# Fitting a minibinder to the helix and sheet of thymidylate kinase

This site on thymidylate kinase poses a mixed chemical problem. Nonpolar side chains lie between a helix and a β-sheet, bordered by charged groups and exposed backbone, and any polar group that a binder buries needs compensation for the water it loses.

Target sequence: MSSISFKKPIKNFIVLEGLDGCGTTTQTALLAQKLEKDGIQALSTNEPTDGSIGRFIRSVLQKKESVDPFTLALLFSADRNEHVNGKNGIIEQAKAGKMVICDRYLFSSLAYQSLFMDFETVAGLNRYYPLPEYLFYIDLSPEECQKRMERRGEEAELFERLELQRKIEANYKKSLALLSGSEMKTIIIDGRAPKQ

Starting minibinder, 86 residues: MRVPEILEDLIDEDEFDEDDYDNVGIVTINGRRFALRRRPGSDDIEVFLFRVSPETARRIRDEYEILDWWDVVLLFILLLIRRRRR

The two are predicted to dock like this:
């Protein structure tokens, strides 16, 4: 792992990461809205994207399609390339001065895809993309995240079983330790739910 | 030196006086654990980081009404922008 490095962080690029059920999707959009109320140009975005590759990835996650695990890792990387380097992509928007707040990024690939292949392989598929300036990792336990998903009453997706979420948590923590020497600023937030 | 400039405002104490501050969150930055603290009745952007032990962090989680994580993220981003002002 020490032989693979990621590209330097981009100013104004912020990533939110966490287990399934921690709430990053909803809160990423609300965060961007709150920043705009404070006069800060911001946009929310997500991976998988809403593009054609991202939509196919979602069909696999919803168990509507099936692909080899390595194919899925490649699809996430391909979708990420369009997201980062495409028109109106992350690099373009961040360099234009917008605060780009992204729900999930290459750290999700390290956490989720390493269930099926070695960590160095997943990192290698993603070494082409810049790190965010800030990574916020939402440290909610697999058990708490599961409770939140059960309250929603939704059918479980590909990775949402508790036993897998525990392994994914371990992979997240491994990825954070690996990246601790990078110029990216990592903030781990103790994600306790309100008592109400 | 990986610690963001924001942490230069830390009060270097192992304990806090509850009459002076509310504990509103717990964060870990570069392996170091901090309580996010705010003076009672203050504006929501005026917060400070205090280095705490794992035991103190656990107590804060158990005994205080800490902010939801999304508000902690917002506070950090606003602090970052405030520090970038020349």
């Amino acid at each position: 792992m020490s032989s693979i490095s990621f590209k330097k962080p981009i100013k104004n690029f912020i990533v939110l990461e966490g287990l399934d059920g921690c709430g990053t999707t909803t809160q990423t959009a609300l965060l961007a809205q709150k920043l705009e109320k404070d006069g800060i140009q911001a946009l929310s975005t997500n991976e998988p994207t809403d593009g054609s590759i991202g939509r196919f990835i979602r069909s696999v996650l919803q168990k509507k399609e099936s692909v080899d695990p390595f194919t899925l890792a490649l699809l996430f990387s391909a979708d990420r390339n369009e997201h980062v380097n495409g028109k109106n992509g992350i690099i373009e928007q961040a360099k234009a001065g917008k605060m780009v707040i992204c729900d999930r990024y290459l750290f999700s690939s390290l956490a989720y895809q390493s269930l099926f292949m070695d960590f160095e392989t997943v990192a290698g598929l993603n070494r082409y993309y810049p790190l965010p300036e800030y990574l916020f990792y939402i440290d909610l336990s697999p058990e708490e995240c599961q409770k939140r998903m059960e309250r929603r009453g939704e059918e479980a997706e590909l990775f949402e079983r508790l036993e897998l979420q525990r392994k994914i948590e371990a992979n997240y923590k491994k990825s954070l330790a690996l990246l601790s020497g990078s110029e990216m600023k990592t903030i781990i937030i103790d994600g306790r739910a309100p008592k109400q | 030196m990986r610690v963001p400039e924001i942490l230069e405002d830390l009060i270097d104490e192992d304990e806090f006086d509850e009459d002076d501050y509310d504990n509103v969150g717990i964060v870990t930055i570069n392996g170091r654990r901090f309580a996010l603290r705010r003076r009672p009745g203050s504006d929501d952007i005026e917060v400070f980081l205090f280095r705490v032990s794992p035991e103190t962090a656990r107590r804060i989680r158990d005994e205080y009404e800490i902010l939801d994580w999304w508000d902690v993220v917002l506070l950090f981003i606003l602090l970052l922008i405030r520090r970038r002002r020349r």

All structures and binding changes here are computed predictions, not measurements. Each mutant is built on the working design, the best so far, and compared with it. Residues belong to the binder unless labeled as the target's.

## The sheet edge and the start of helix 3

The R61L, Y64P mutant is a far poorer predicted binder. In helix 2, leucine still touches target D190 but cannot keep arginine's salt bridge, while the loop proline only grazes target K195. These contacts do not establish which substitution causes so large a drop.

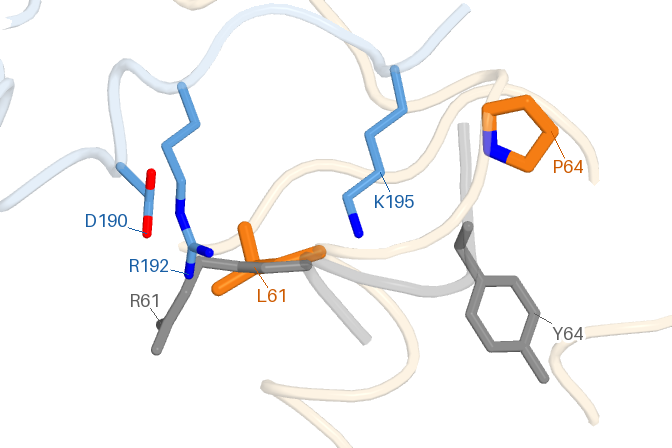
R61L and Y64P near target D190, R192 and K195, with old side chains gray, new ones orange and target residues blue. Dashes in these pictures mark polar contacts in a single prediction; the text counts only contacts that most of the models share.

With T28Y and W70T, predicted affinity is much lower. Position 28, in strand 1, keeps its backbone hydrogen bond to target I188. In helix 3, threonine adds a hydrogen bond to target Q27 and touches target L31, but may be a poor replacement for a broad ring.

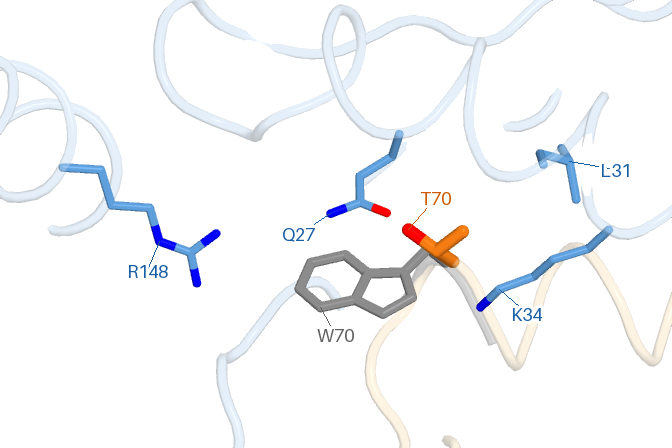
W70T beside target Q27, L31, K34 and R148.

The combination T28Q, D44E, I66Q and W70Q underperforms in silico. Q70 hydrogen-bonds to target Q27, and loop positions 44 and 66 make little or no contact before or after. I26 loses its backbone pairing with target D190 as N30 gains one with target T186, leaving no clear cause.

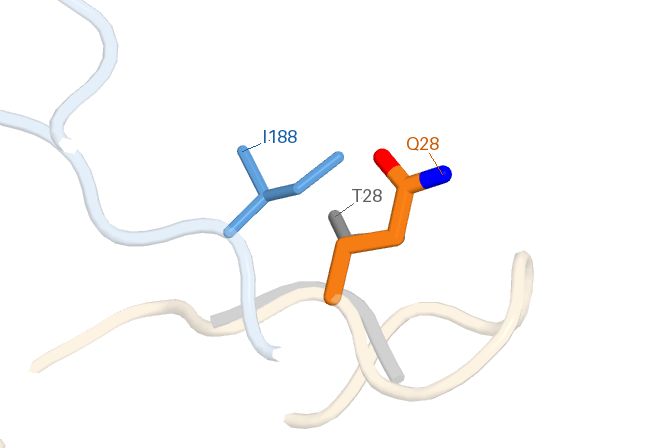
T28Q next to target I188.

Pairing W69I with W70Y is computed to be strongly unfavorable. W69 hydrogen-bonds to the backbone of target C22 and lies against target G23, T24, Q27 and I138; isoleucine reaches only the last. Losing the indole's breadth and NH donor probably outweighs Y70's added contact with target L31.

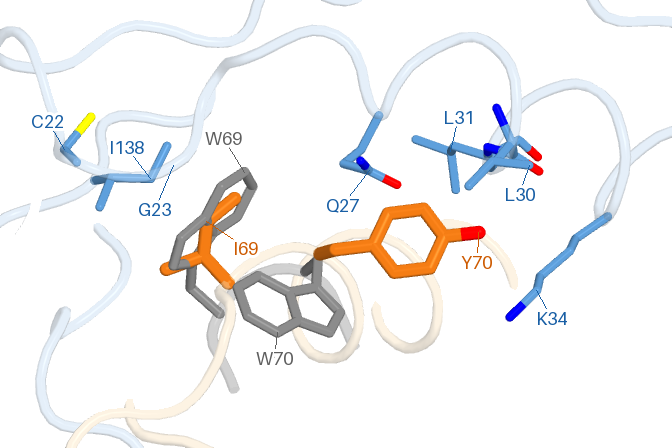
W69I and W70Y among target C22, G23, Q27, L31 and I138.

A mutant carrying R61K, D68M, F76I and I81K is far inferior by the score. K61 preserves the salt bridge to target D190, and M68 stays against target P194. However, position 76 loses target I187 and position 81 loses target I40. Shrinking one residue and charging another plausibly spoils the nonpolar face of helix 3.

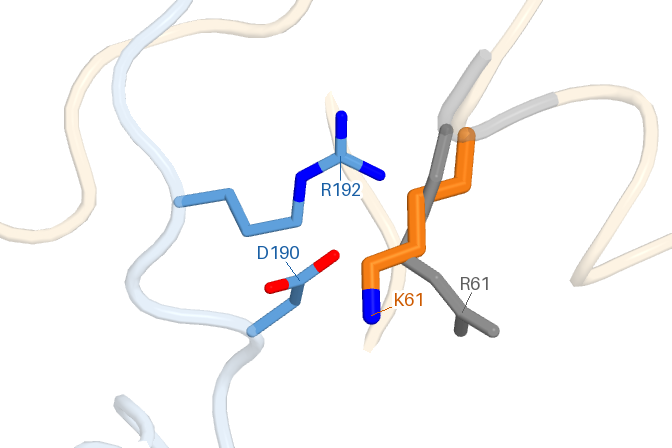
R61K with target D190 and R192.

## Helix 1 and the flanks of the interface

Together, I6E, L7I, I66R and W70F give a better predicted binder. Positions 6 and 7 in helix 1 previously had no lasting contact. Now E6 forms a salt bridge with target K185 and a hydrogen bond with target Y134, despite nearby target E133, and I7 leans on the same lysine. R66 bonds to the backbone of target A193.

Where tryptophan met only target Q27, F70 also covers target L30, L31 and K34. Both the new polar pairs and the ring's fit along the target helix may help, though neither is isolated. All four substitutions enter the working design.

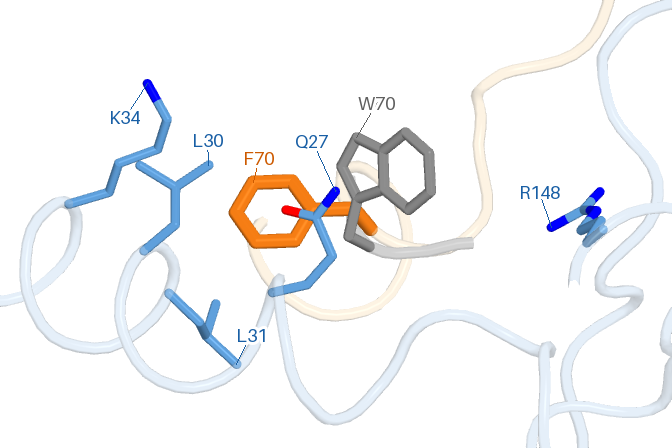
W70F alongside target Q27, L30, L31 and K34.

Predicted affinity is far lower after T28E and R61L. Leucine gives up arginine's contacts with target D190 and R192, while E28 retains the backbone bond to target I188. The lost salt bridge may matter in this setting, as may glutamate's weaker preference for a strand.

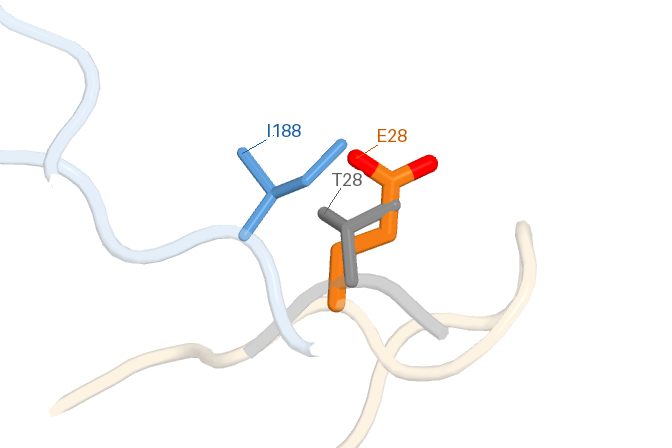
T28E beside target I188.

The M1F, E6T, I7Q, D62T mutant underperforms badly in silico. T6 and Q7 let go of target K185, and T6 also loses target Y134. T62 drops aspartate's salt bridge to target R192, and F1 merely brushes target I189. Removing complementary charges on both flanks is a likely cost.

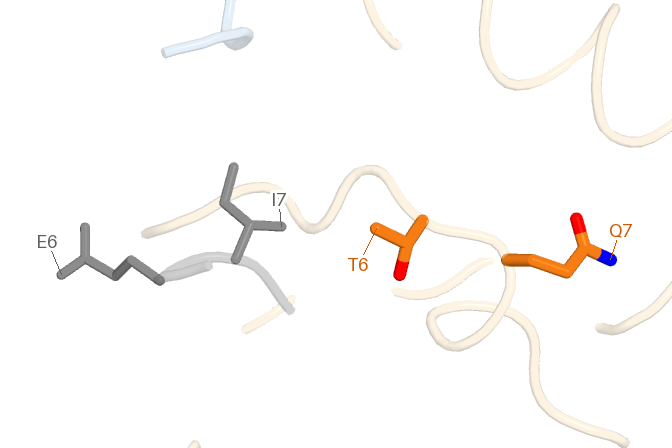
E6T and I7Q, with the old binder laid onto the new pose.

## Helix 3 and the neighboring strand and loop

L78R with L80P makes a much poorer predicted binder. R78 turns a contact with target D38 into a salt bridge but sits near the like charge of target K34. P80 loses leucine's contact with target Y134 and, lacking a backbone NH, probably disrupts helix 3.

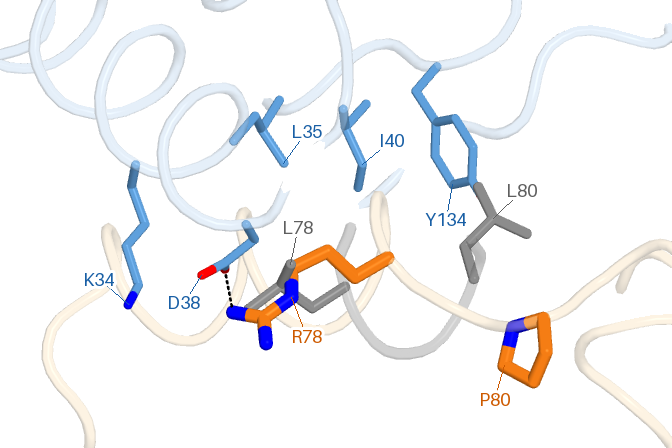
L78R and L80P with target K34, L35, D38, I40 and Y134.

The Y64P, L74Y mutant outperforms the working design in silico. Y74 keeps leucine's contacts with target L31, K34 and L35 and adds a hydrogen bond to target D38. A ring tipped with a hydroxyl seems suited to this boundary between nonpolar and charged surface. Position 64 gains a backbone hydrogen bond to target R192, and I26 pairs with target D190 again, so the credit may be shared.

Both substitutions are carried forward. Y64P earlier appeared in a much poorer mutant, a reminder that a combined outcome cannot be assigned to each part.

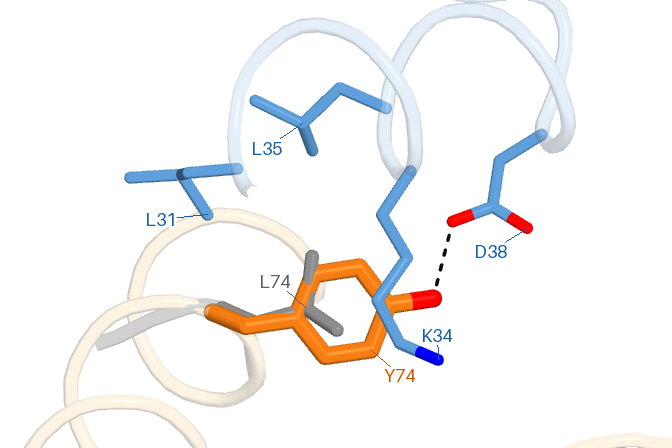
L74Y against target L31, K34, L35 and D38.

Combining V27I, P64K, F76M and L80I is computed to be highly unfavorable. The isoleucines keep their predecessors' partners, but K64 loses the backbone bond to target R192. F76 spans target Y134, F136 and I187, whereas methionine holds only target F136, suggesting that this sheet surface prefers a flat ring.

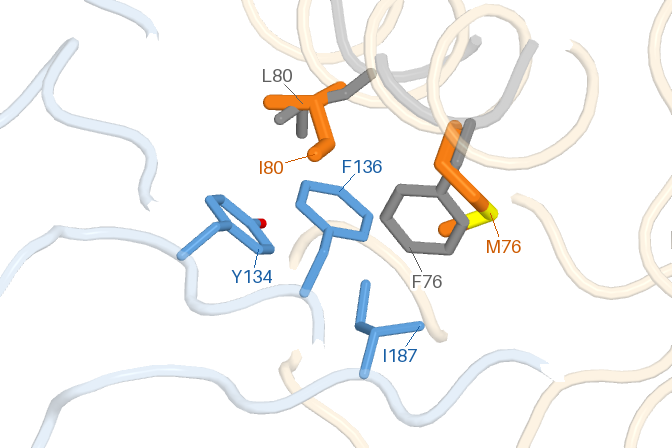
F76M and L80I near target Y134, F136 and I187.

V27I plus G41Y is inferior by the score. I27 meets target I187 as valine does, and loop position 41 stays out of contact. The local contacts explain little, although backbone bonds to target D190 and R192 disappear elsewhere.

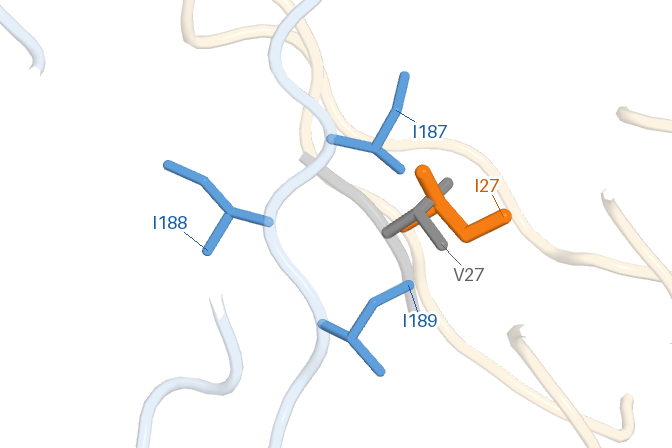
V27I beside target I187, I188 and I189.

For E6Q, T28V, L78E and L80F, predicted affinity is much lower. V28 maintains the strand pairing, position 78 remains peripheral, and F80 adds contact with target E133. Neutral Q6 loses both target K185 and Y134, again suggesting a role for the carboxylate.

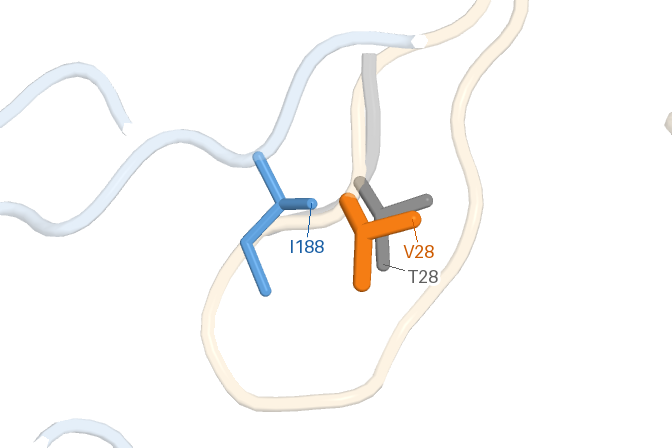
T28V next to target I188.

E65Q and Y74R yield a poorer predicted binder. Position 65 loses only a glancing contact with target R192. R74 forms a salt bridge with target D38 but no longer touches target L35, so charge pairing may not repay the loss of tyrosine's nonpolar coverage.

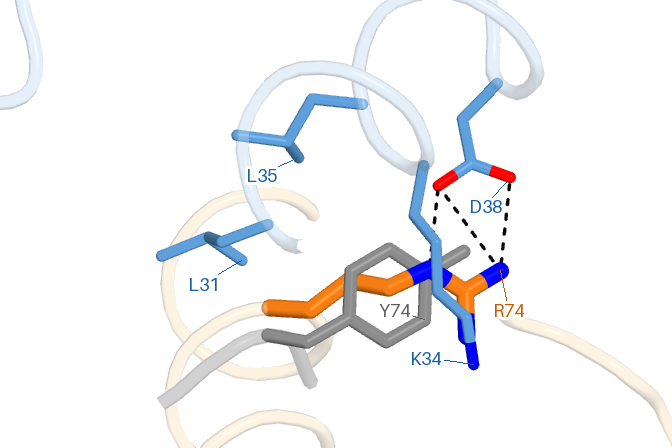
Y74R with target L31, K34, L35 and D38.

The E6Q, R66A, Y74S, L80N mutant is greatly inferior by the score. Q6 again disengages, A66 releases target R192, and S74 retains only target K34. N80 gains a hydrogen bond to target Y134, apparently too little to offset these losses.

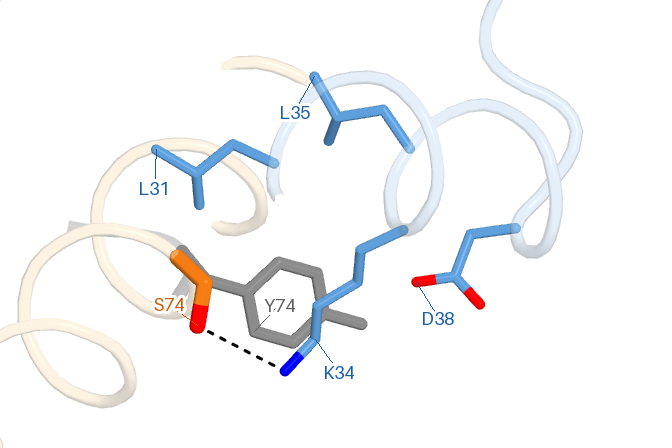
Y74S near target L31, K34, L35 and D38.

With R61L and L80I, predicted affinity is essentially unchanged. L61 touches target D190 without the salt bridge, and I80 preserves contact with target Y134. That bridge therefore seems dispensable in this background, which cautions against blaming R61L alone for the earlier drops. Neither substitution is kept.

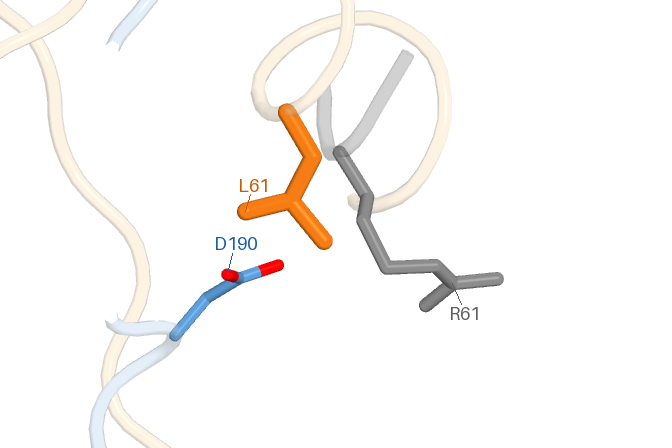
R61L beside target D190.

## The whole interface

The best design carries I6E, L7I, Y64P, I66R, W70F and L74Y. It is a far better predicted binder than the start, and its interface is modeled with confidence.

Final sequence: MRVPEEIEDLIDEDEFDEDDYDNVGIVTINGRRFALRRRPGSDDIEVFLFRVSPETARRIRDEPERLDWFDVVYLFILLLIRRRRR

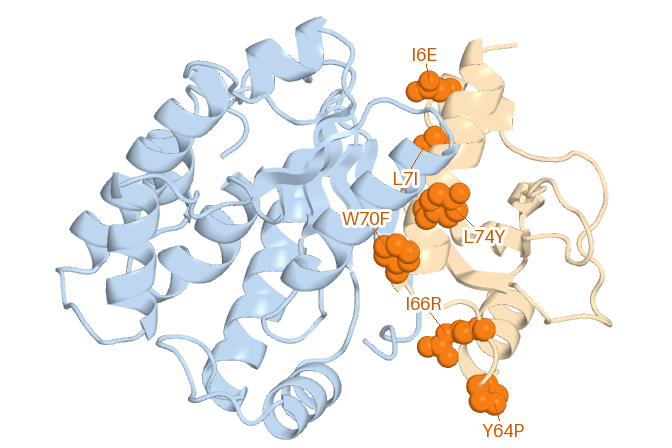
The final complex, with the target pale blue, the binder pale orange and side chains that differ from the start as orange spheres.

Every mutant combines substitutions, so preferences at single positions remain inferences. The predictions favor an unbroken helix 3 rich in aromatics: W69 at the loop around target C22, F70 along the target helix, Y74 reaching target D38, and F76 across the target sheet. Aliphatic V72, V73, I77, L80 and I81 complete that face.

Around this core, they favor backbone pairing of strand 1 with target I188 and D190, an acidic residue at position 6 and a nonpolar one at 7 facing target K185, and P64 and R66 beside target R192. They disfavor replacing the aromatics with smaller or more polar side chains, neutralizing E6, and placing proline or new charges along the contact face of helix 3. Threonine is the safer choice at position 28, since every mutant replacing it fares worse in silico.